The target is the biotin carboxyl carrier protein of acetyl-CoA carboxylase from Bacillota, or possibly one domain of it.

Target sequence: MGVTHEAPQPAKEGTLVLSPTVGVFYSAPSPDARPFVEVGDQVKKGDTLCIIEAMKLMNEIPAELDGTVAEICVGNGQVVEFNQPLFRIV

Starting binder: SIFSPREEIYAEIARLQQRQLLRELAAGVPKAEVRGHDAMYRGQFARLLAEEPISPELRALPERNFATIRRLLNQ

Here is the predicted structure of the unmutated complex.
């Protein structure tokens, strides 16, 4: 019988990139383009990570720090809400 | 659904925008800040209406949402 307790799970390492608005997540600048980033990629502050489109308004989301993309939390074409995690950068 | 796939996306966005504004009001975000977010979302929808034919059903959803938010902001 294992130990069972319901302690809160610690946050994963790194910094989350949160959506600044409601919209559709696009991983690439166009349907035929390579994604801006993939898991394992090194990014520099200012690098575009994705686009969030709401009602035809495009919002490019830049990396706010240097690091490695540890996780992409959403899928291309997914509707995301305000403050929804998009990436985890370590 | 009464919406096309494209209109279903717009409807989902509108519902999530209202959810954000209602959550901000409930959390005590200053009304001036919520008014700013509301104005941005109203502007996005107005742009959409100017650029695309939108069904009456989709038009009605954000209009009801905006009316609700304005009532709460004016209390």
């Amino acid at each position: 019988m294992g130990v069972t307790h319901e302690a809160p799970q610690p946050a994963k390492e790194g910094t989350l990139v949160l959506s600044p608005t409601v919209g559709v997540f696009y991983s690439a600048p166009s349907p035929d383009a390579r994604p801006f980033v993939e898991v394992g990629d090194q990014v520099k502050k200012g690098d575009t990570l994705c686009i969030i489109e709401a009602m035809k308004l495009m919002n490019e989301i830049p990396a706010e720090l240097d690091g490695t993309v540890a996780e992409i939390c959403v899928g291309n074409g997914q509707v995301v809400e305000f403050n929804q995690p998009l990436f985890r950068i370590v | 659904s009464i919406f096309s796939p494209r209109e279903e996306i717009y409807a989902e966005i509108a519902r999530l925008q209202q959810r954000q504004l209602l959550r901000e009001l409930a959390a005590g975000v200053p009304k001036a800040e919520v008014r700013g977010h509301d104005a941005m979302y109203r502007g996005q929808f107005a742009r959409l209406l100017a650029e695309e034919p939108i069904s009456p059903e989709l038009r009605a959803l954000p209009e009801r949402n905006f009316a609700t938010i304005r009532r709460l902001l004016n209390q």

Every structure and every conclusion about binding here comes from computation, not measurement.

Round one changes the binder's arginine 23 to isoleucine and tyrosine 41 to tryptophan. Computationally, this binder compares very unfavorably with the parent, our best design so far. Arg23 had a salt bridge to target Glu81, which isoleucine cannot make, and Tyr41 grazed target Thr21 and Val22. The variant cannot be placed reliably, so its contacts are unknown.

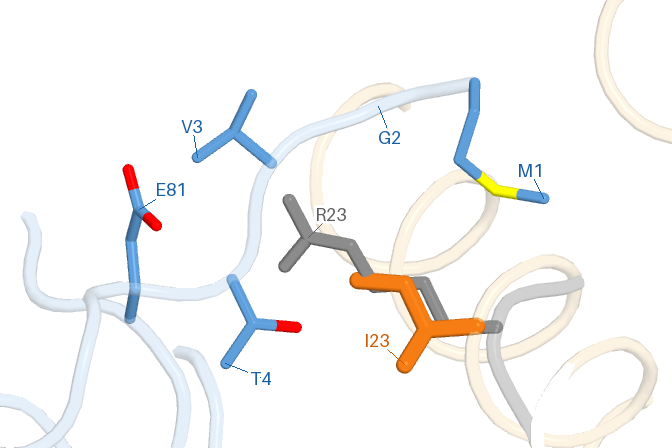
Arginine 23 to isoleucine near Thr4 and Glu81, with the old side chain gray, the new one orange and target residues blue. The close-ups each come from a single predicted structure, whose polar contacts are dashed; the text follows the consensus of the predictions, so the two can differ.

Round two takes leucine 16 to tyrosine and arginine 23 to leucine. Next to the parent, the variant is predicted to bind far worse. Again its position is uncertain. The salt-bridging arginine is gone, and a bulky ring may not fit where Leu16 lay against target Val22 and Glu81.

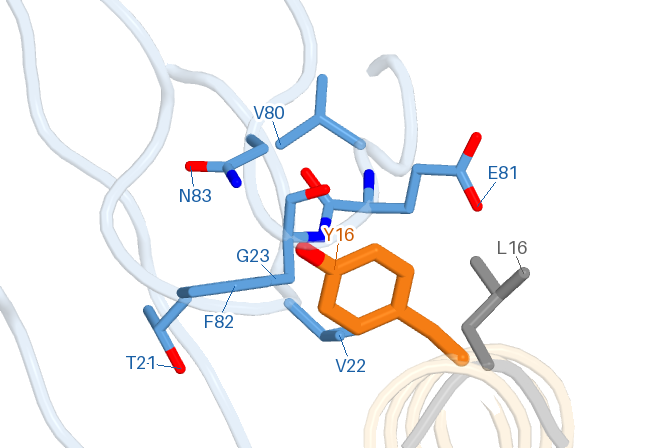
Leucine 16 to tyrosine, laid onto the parent's pose, near target Val22, Glu81 and Phe82.

In round three, isoleucine 13 to threonine with arginine 47 to tyrosine appears highly detrimental to predicted binding. Ile13 covered target Val22, Gly23 and Met55, and Arg47 leaned on target Leu57. No dependable pose emerges, but the smaller, polar threonine plausibly suits that greasy patch poorly.

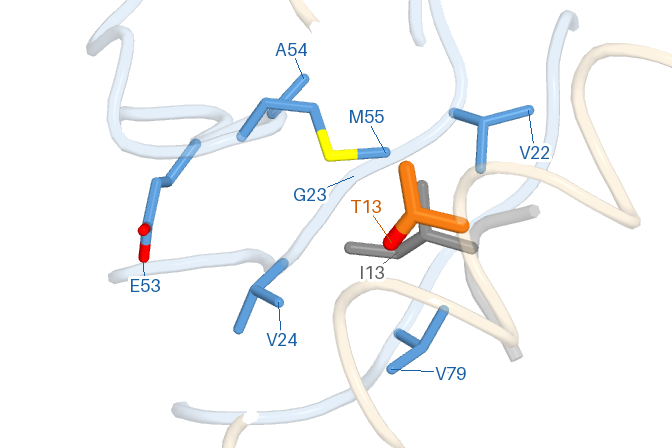
Isoleucine 13 to threonine near target Val22, Gly23 and Met55.

Round four brings glutamate 51 to methionine and arginine 70 to glutamate. Judged against the parent, the modelled hold is firmer. Glu51 only brushed target Lys56, whereas methionine rests on it, perhaps favoring the lysine's hydrocarbon stem. Position 70, in helix 3, makes no lasting target contact either way, though it may contribute indirectly. Both mutations enter the parent.

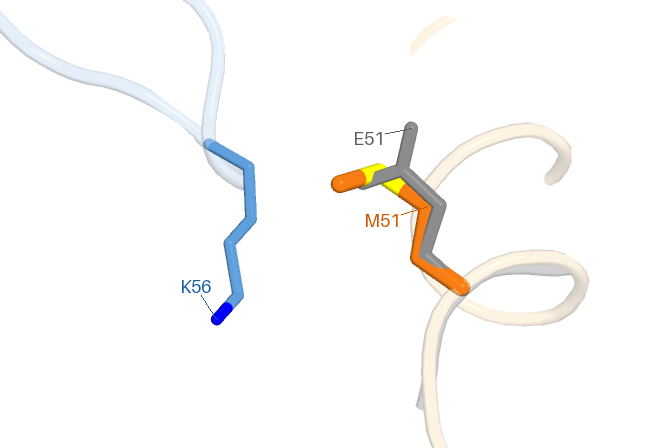
Glutamate 51 to methionine beside target Lys56, with the old binder laid onto the new pose.

Round five tries alanine 27 to serine and valine 29 to alanine. Computationally, this binder performs comparably to the parent, which we retain. Neither position, in helix 1 or the following loop, engages the target steadily before or after.

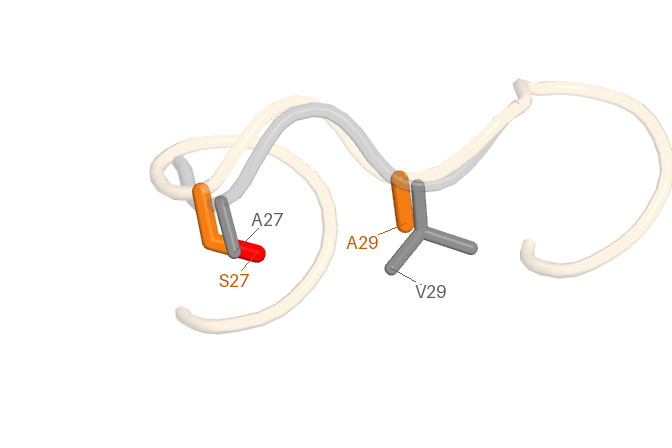
Alanine 27 to serine and valine 29 to alanine, with no target residue close enough to draw.

Round six changes glutamate 12 to methionine and leucine 48 to methionine. Next to the parent, predicted binding is much worse. Yet position 12 still meets target Val79, and position 48 still meets target Met55 and Lys56. The contacts do not explain the drop.

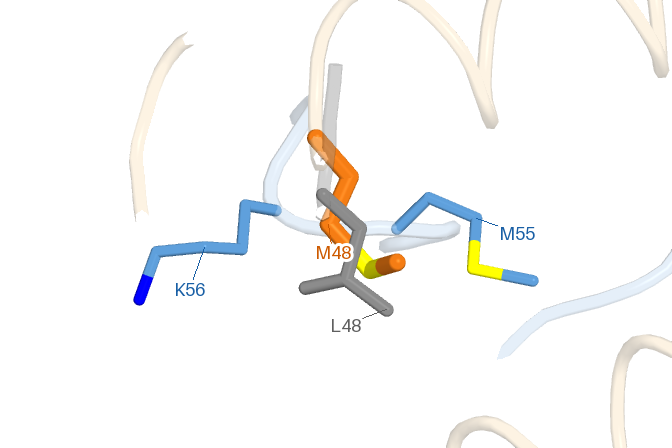
Leucine 48 to methionine near target Met55 and Lys56.

In round seven, tyrosine 10 to alanine with methionine 51 to asparagine appears severely detrimental to computed binding. The variant has no trustworthy pose. Tyr10 lay against target Met55 and Met51 against target Lys56, so shortening both probably strips nonpolar cover from this loop.

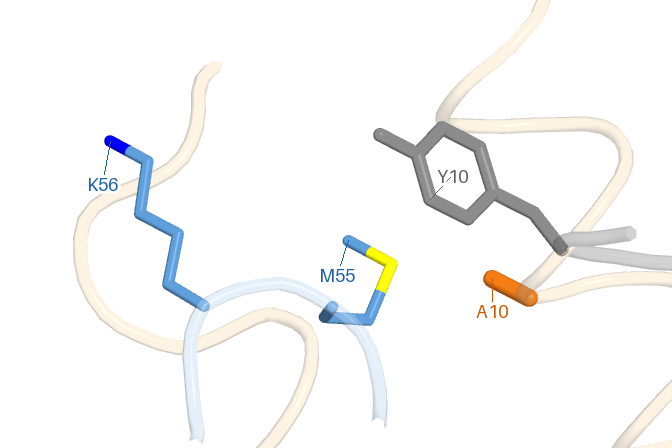
Tyrosine 10 to alanine near target Met55 and Lys56.

Round eight pairs alanine 14 to lysine with phenylalanine 45 to tyrosine. Judged against the parent, the predicted hold is neither firmer nor looser. Both original residues skimmed target Met55. Lys14 now settles against it while Tyr45 loses touch, so the effects may be small or may cancel. The parent stays.

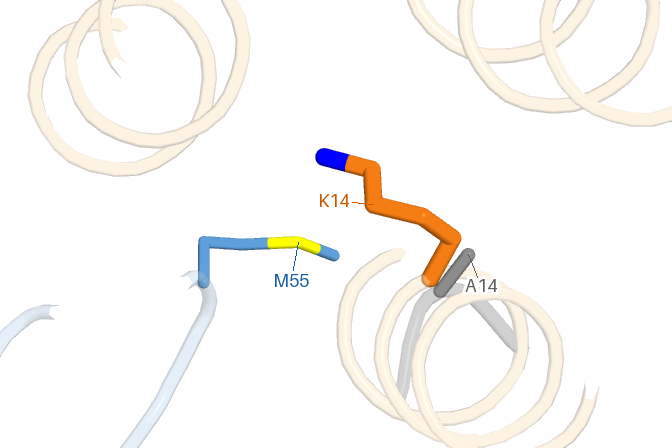
Alanine 14 to lysine beside target Met55.

Round nine takes glutamate 24 to methionine and proline 53 to glutamate. Computationally, this binder compares favorably with the parent. Glu24 just reached target Phe82, but neither new residue holds a steady target contact. Instead, the binder's His37 in helix 2 now rests against Phe82. That ring contact may explain the gain, though we cannot say which mutation brings it about. Both are carried forward.

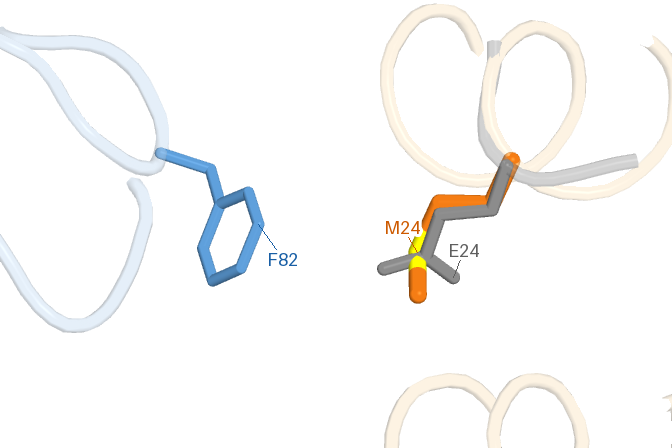
Glutamate 24 to methionine near target Phe82.

Round ten tries glutamine 17 to methionine and glycine 43 to glutamate. Next to the updated parent, the variant is expected to bind far worse. Position 17 remains on target Val22, position 43 remains off the interface, and the binder's Phe45 gains contact with target Met55. Nothing here accounts for the loss.

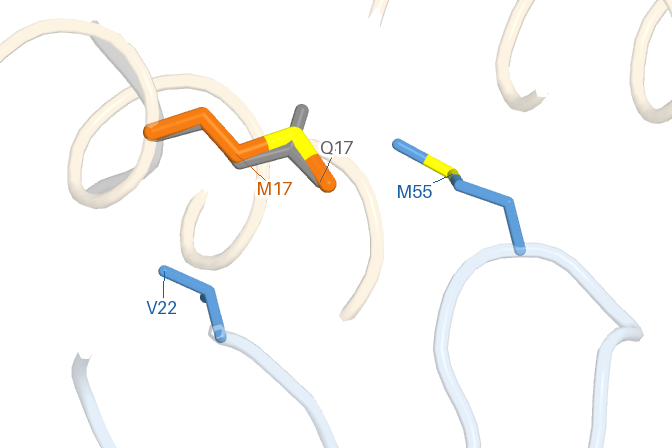
Glutamine 17 to methionine near target Val22 and Met55.

In round eleven, arginine 19 to threonine with glutamine 44 to arginine appears strongly detrimental to predicted binding. Arg19 by now only grazes target Thr4 and Glu81, and threonine loses even that. Gln44 lay on target Met55, whereas Arg44 meets target Leu57 and hydrogen-bonds to target Thr21. The new bond may be a poor trade for covering Met55.

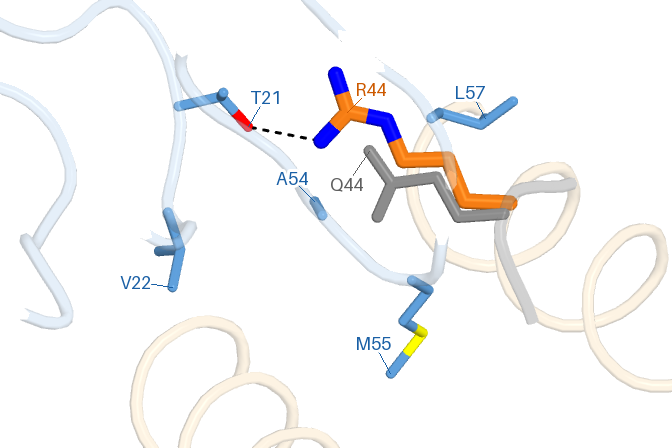
Glutamine 44 to arginine near target Thr21, Met55 and Leu57.

Round twelve changes arginine 23 to leucine and leucine 48 to lysine. Judged against the parent, the modelled hold is much looser. In this parent Arg23 leans on target Thr4, which leucine scarcely reaches. Lys48 still meets target Met55, but brings a charge toward a nonpolar side chain and close to target Lys56. Either could be costly.

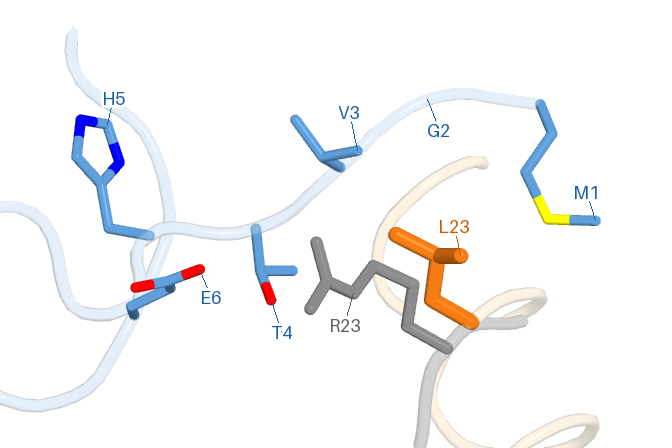
Arginine 23 to leucine near target Thr4 and His5.

Round thirteen combines glutamate 12 to leucine and alanine 14 to methionine. Computationally, this binder does about as well as the parent, which we keep. Leu12 maintains the contact with target Val79, and Met14 turns a glancing touch on target Met55 into a fuller one. As in round eight, a longer residue at 14 comes with no net gain.

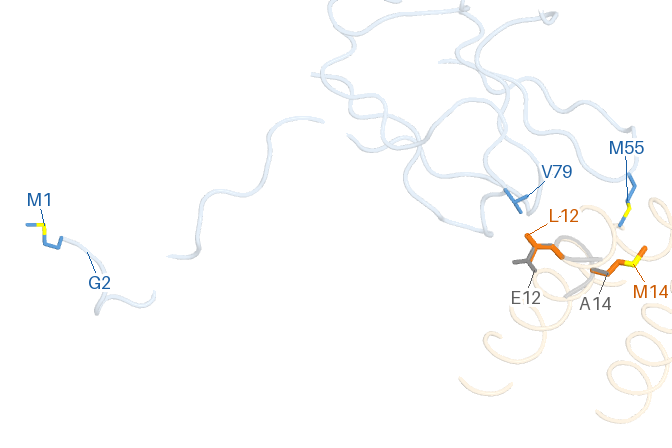
Glutamate 12 to leucine and alanine 14 to methionine near target Val79 and Met55.

Round fourteen takes tyrosine 41 to threonine and arginine 47 to isoleucine. Next to the parent, the variant is predicted to bind worse. Thr41 loses the light touch on target Thr21 and Val22, while Ile47 stays against target Leu57. Offering that leucine a hydrophobic partner is evidently not enough in this pairing.

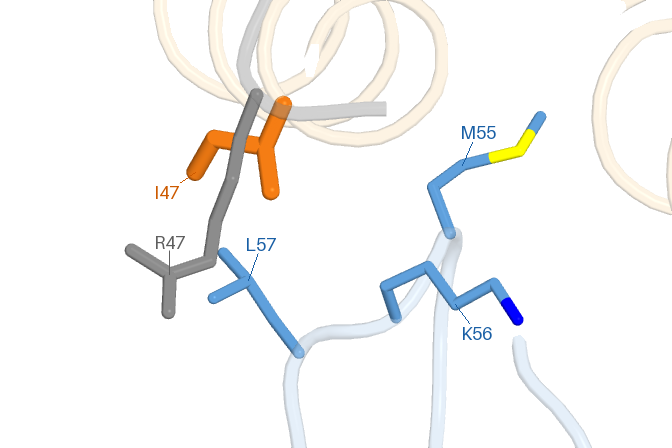
Arginine 47 to isoleucine near target Lys56 and Leu57.

In round fifteen, arginine 19 to lysine with tyrosine 41 to alanine appears very detrimental to computed binding. Lys19 forms a salt bridge with target Glu81, as the binder's Arg6 does with target Glu53, and the binder's Tyr10 reaches target Lys56. But Ala41 is out of contact, and the binder's Met51 leaves Lys56. Lost packing may outweigh the new charge pairs.

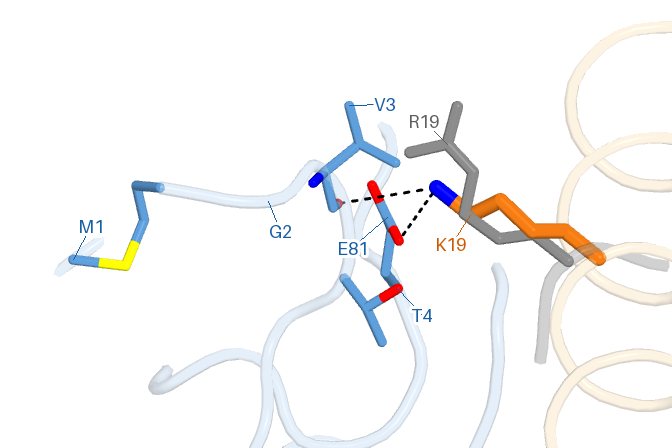
Arginine 19 to lysine near target Thr4 and Glu81.

Round sixteen tries tyrosine 41 to arginine and leucine 48 to threonine. Judged against the parent, the expected hold is far looser. Arg41 makes no lasting target contact. Thr48 exchanges leucine's packing on target Met55 for a hydrogen bond to its backbone, and the binder's Phe45 now lies against Met55. With methionine, lysine and threonine all appearing in poor variants, leucine's particular shape may matter at 48.

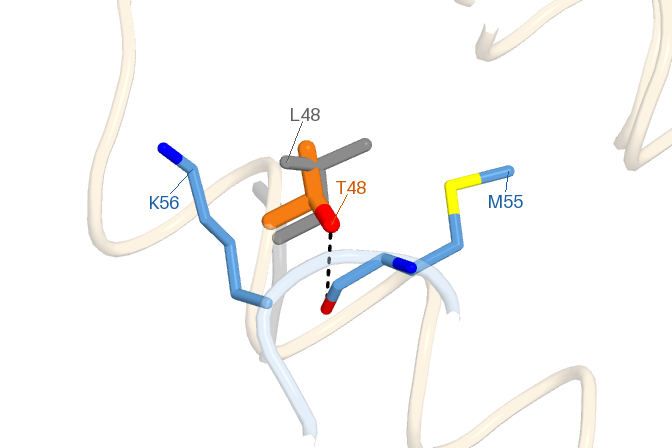
Leucine 48 to threonine near target Met55 and Lys56.

Round seventeen changes histidine 37 to methionine and arginine 47 to lysine. Computationally, this binder compares unfavorably with the parent. Met37 still meets target Phe82, and Lys47 still meets target Leu57. Losing the flat ring or guanidinium group might matter, but the contacts give no answer.

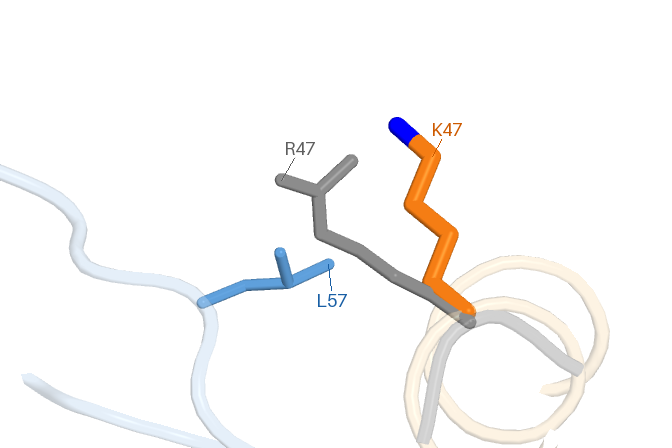
Arginine 47 to lysine beside target Leu57.

Round eighteen pairs glutamate 12 to leucine with leucine 16 to histidine. Next to the parent, predicted binding is much worse. Leu12 stays on target Val79. His16 keeps leucine's target partners, Val22 and Glu81, adds Val79 and hydrogen-bonds to Glu81. However, the binder's Ile13 comes off target Val22 and Gly23. Since Leu12 was tolerated in round thirteen, suspicion falls on histidine, whose ring, like tyrosine's, may disturb the fit.

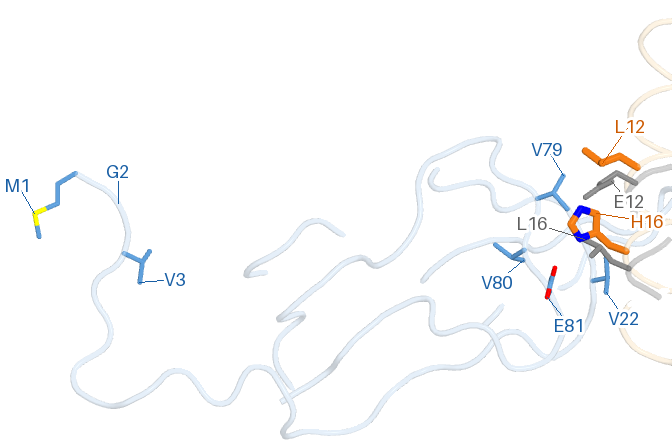
Leucine 16 to histidine and glutamate 12 to leucine near target Val22, Val79 and Glu81.

In round nineteen, isoleucine 9 to lysine with glutamine 44 to asparagine appears detrimental to predicted binding. Lys9 contacts target Val24 more fully, the binder's Phe45 meets target Met55, and its Arg6 no longer sits near the like charge of target Lys56. But Asn44 leaves Met55 for target Leu57, and the binder's Ile13 slips off target Gly23. Those losses may dominate.

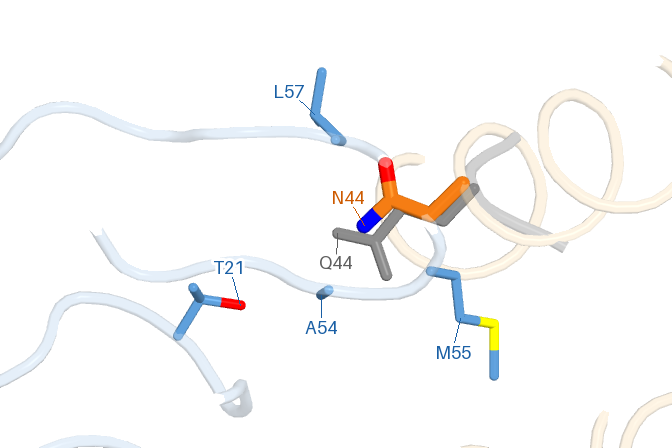
Glutamine 44 to asparagine near target Met55 and Leu57.

The best design is therefore the one from round nine, predicted to bind far better than the start, with a confidently modelled interface. It carries glutamate 24 to methionine, glutamate 51 to methionine, proline 53 to glutamate and arginine 70 to glutamate.

Final binder: SIFSPREEIYAEIARLQQRQLLRMLAAGVPKAEVRGHDAMYRGQFARLLAMEEISPELRALPERNFATIERLLNQ

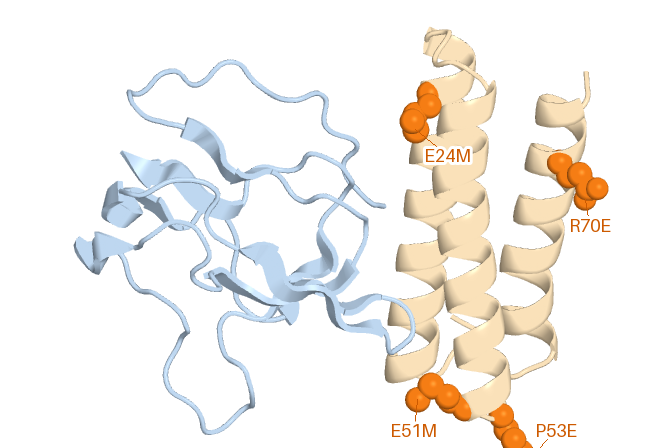
The final complex, with the target pale blue, the binder pale orange and side chains that differ from the start as orange spheres.

So what does this target want? Mutations came in pairs, which makes each assignment tentative, but the predictions favor close, largely nonpolar cover of target Val22 and Met55. From helix 1, that means aromatic Tyr10 on Met55, aliphatic Ile13 spanning both, and Leu16 and Gln17 on Val22. From helix 2, it means Gln44 and Leu48 on Met55, with aromatic Tyr41 retained despite its slight contact.

Around that center, the predictions favor the binder's Met51 and salt-bridging Glu52 at target Lys56, its Gln20 and His37 at target Phe82, and its long arginines at 19, 23 and 47. Binder positions 14, 27 and 29 seem tolerant, and 12 can accept leucine against target Val79. The models argue against rings at 16, small polar residues at 13 or 48, and giving up central packing for an extra hydrogen bond or salt bridge.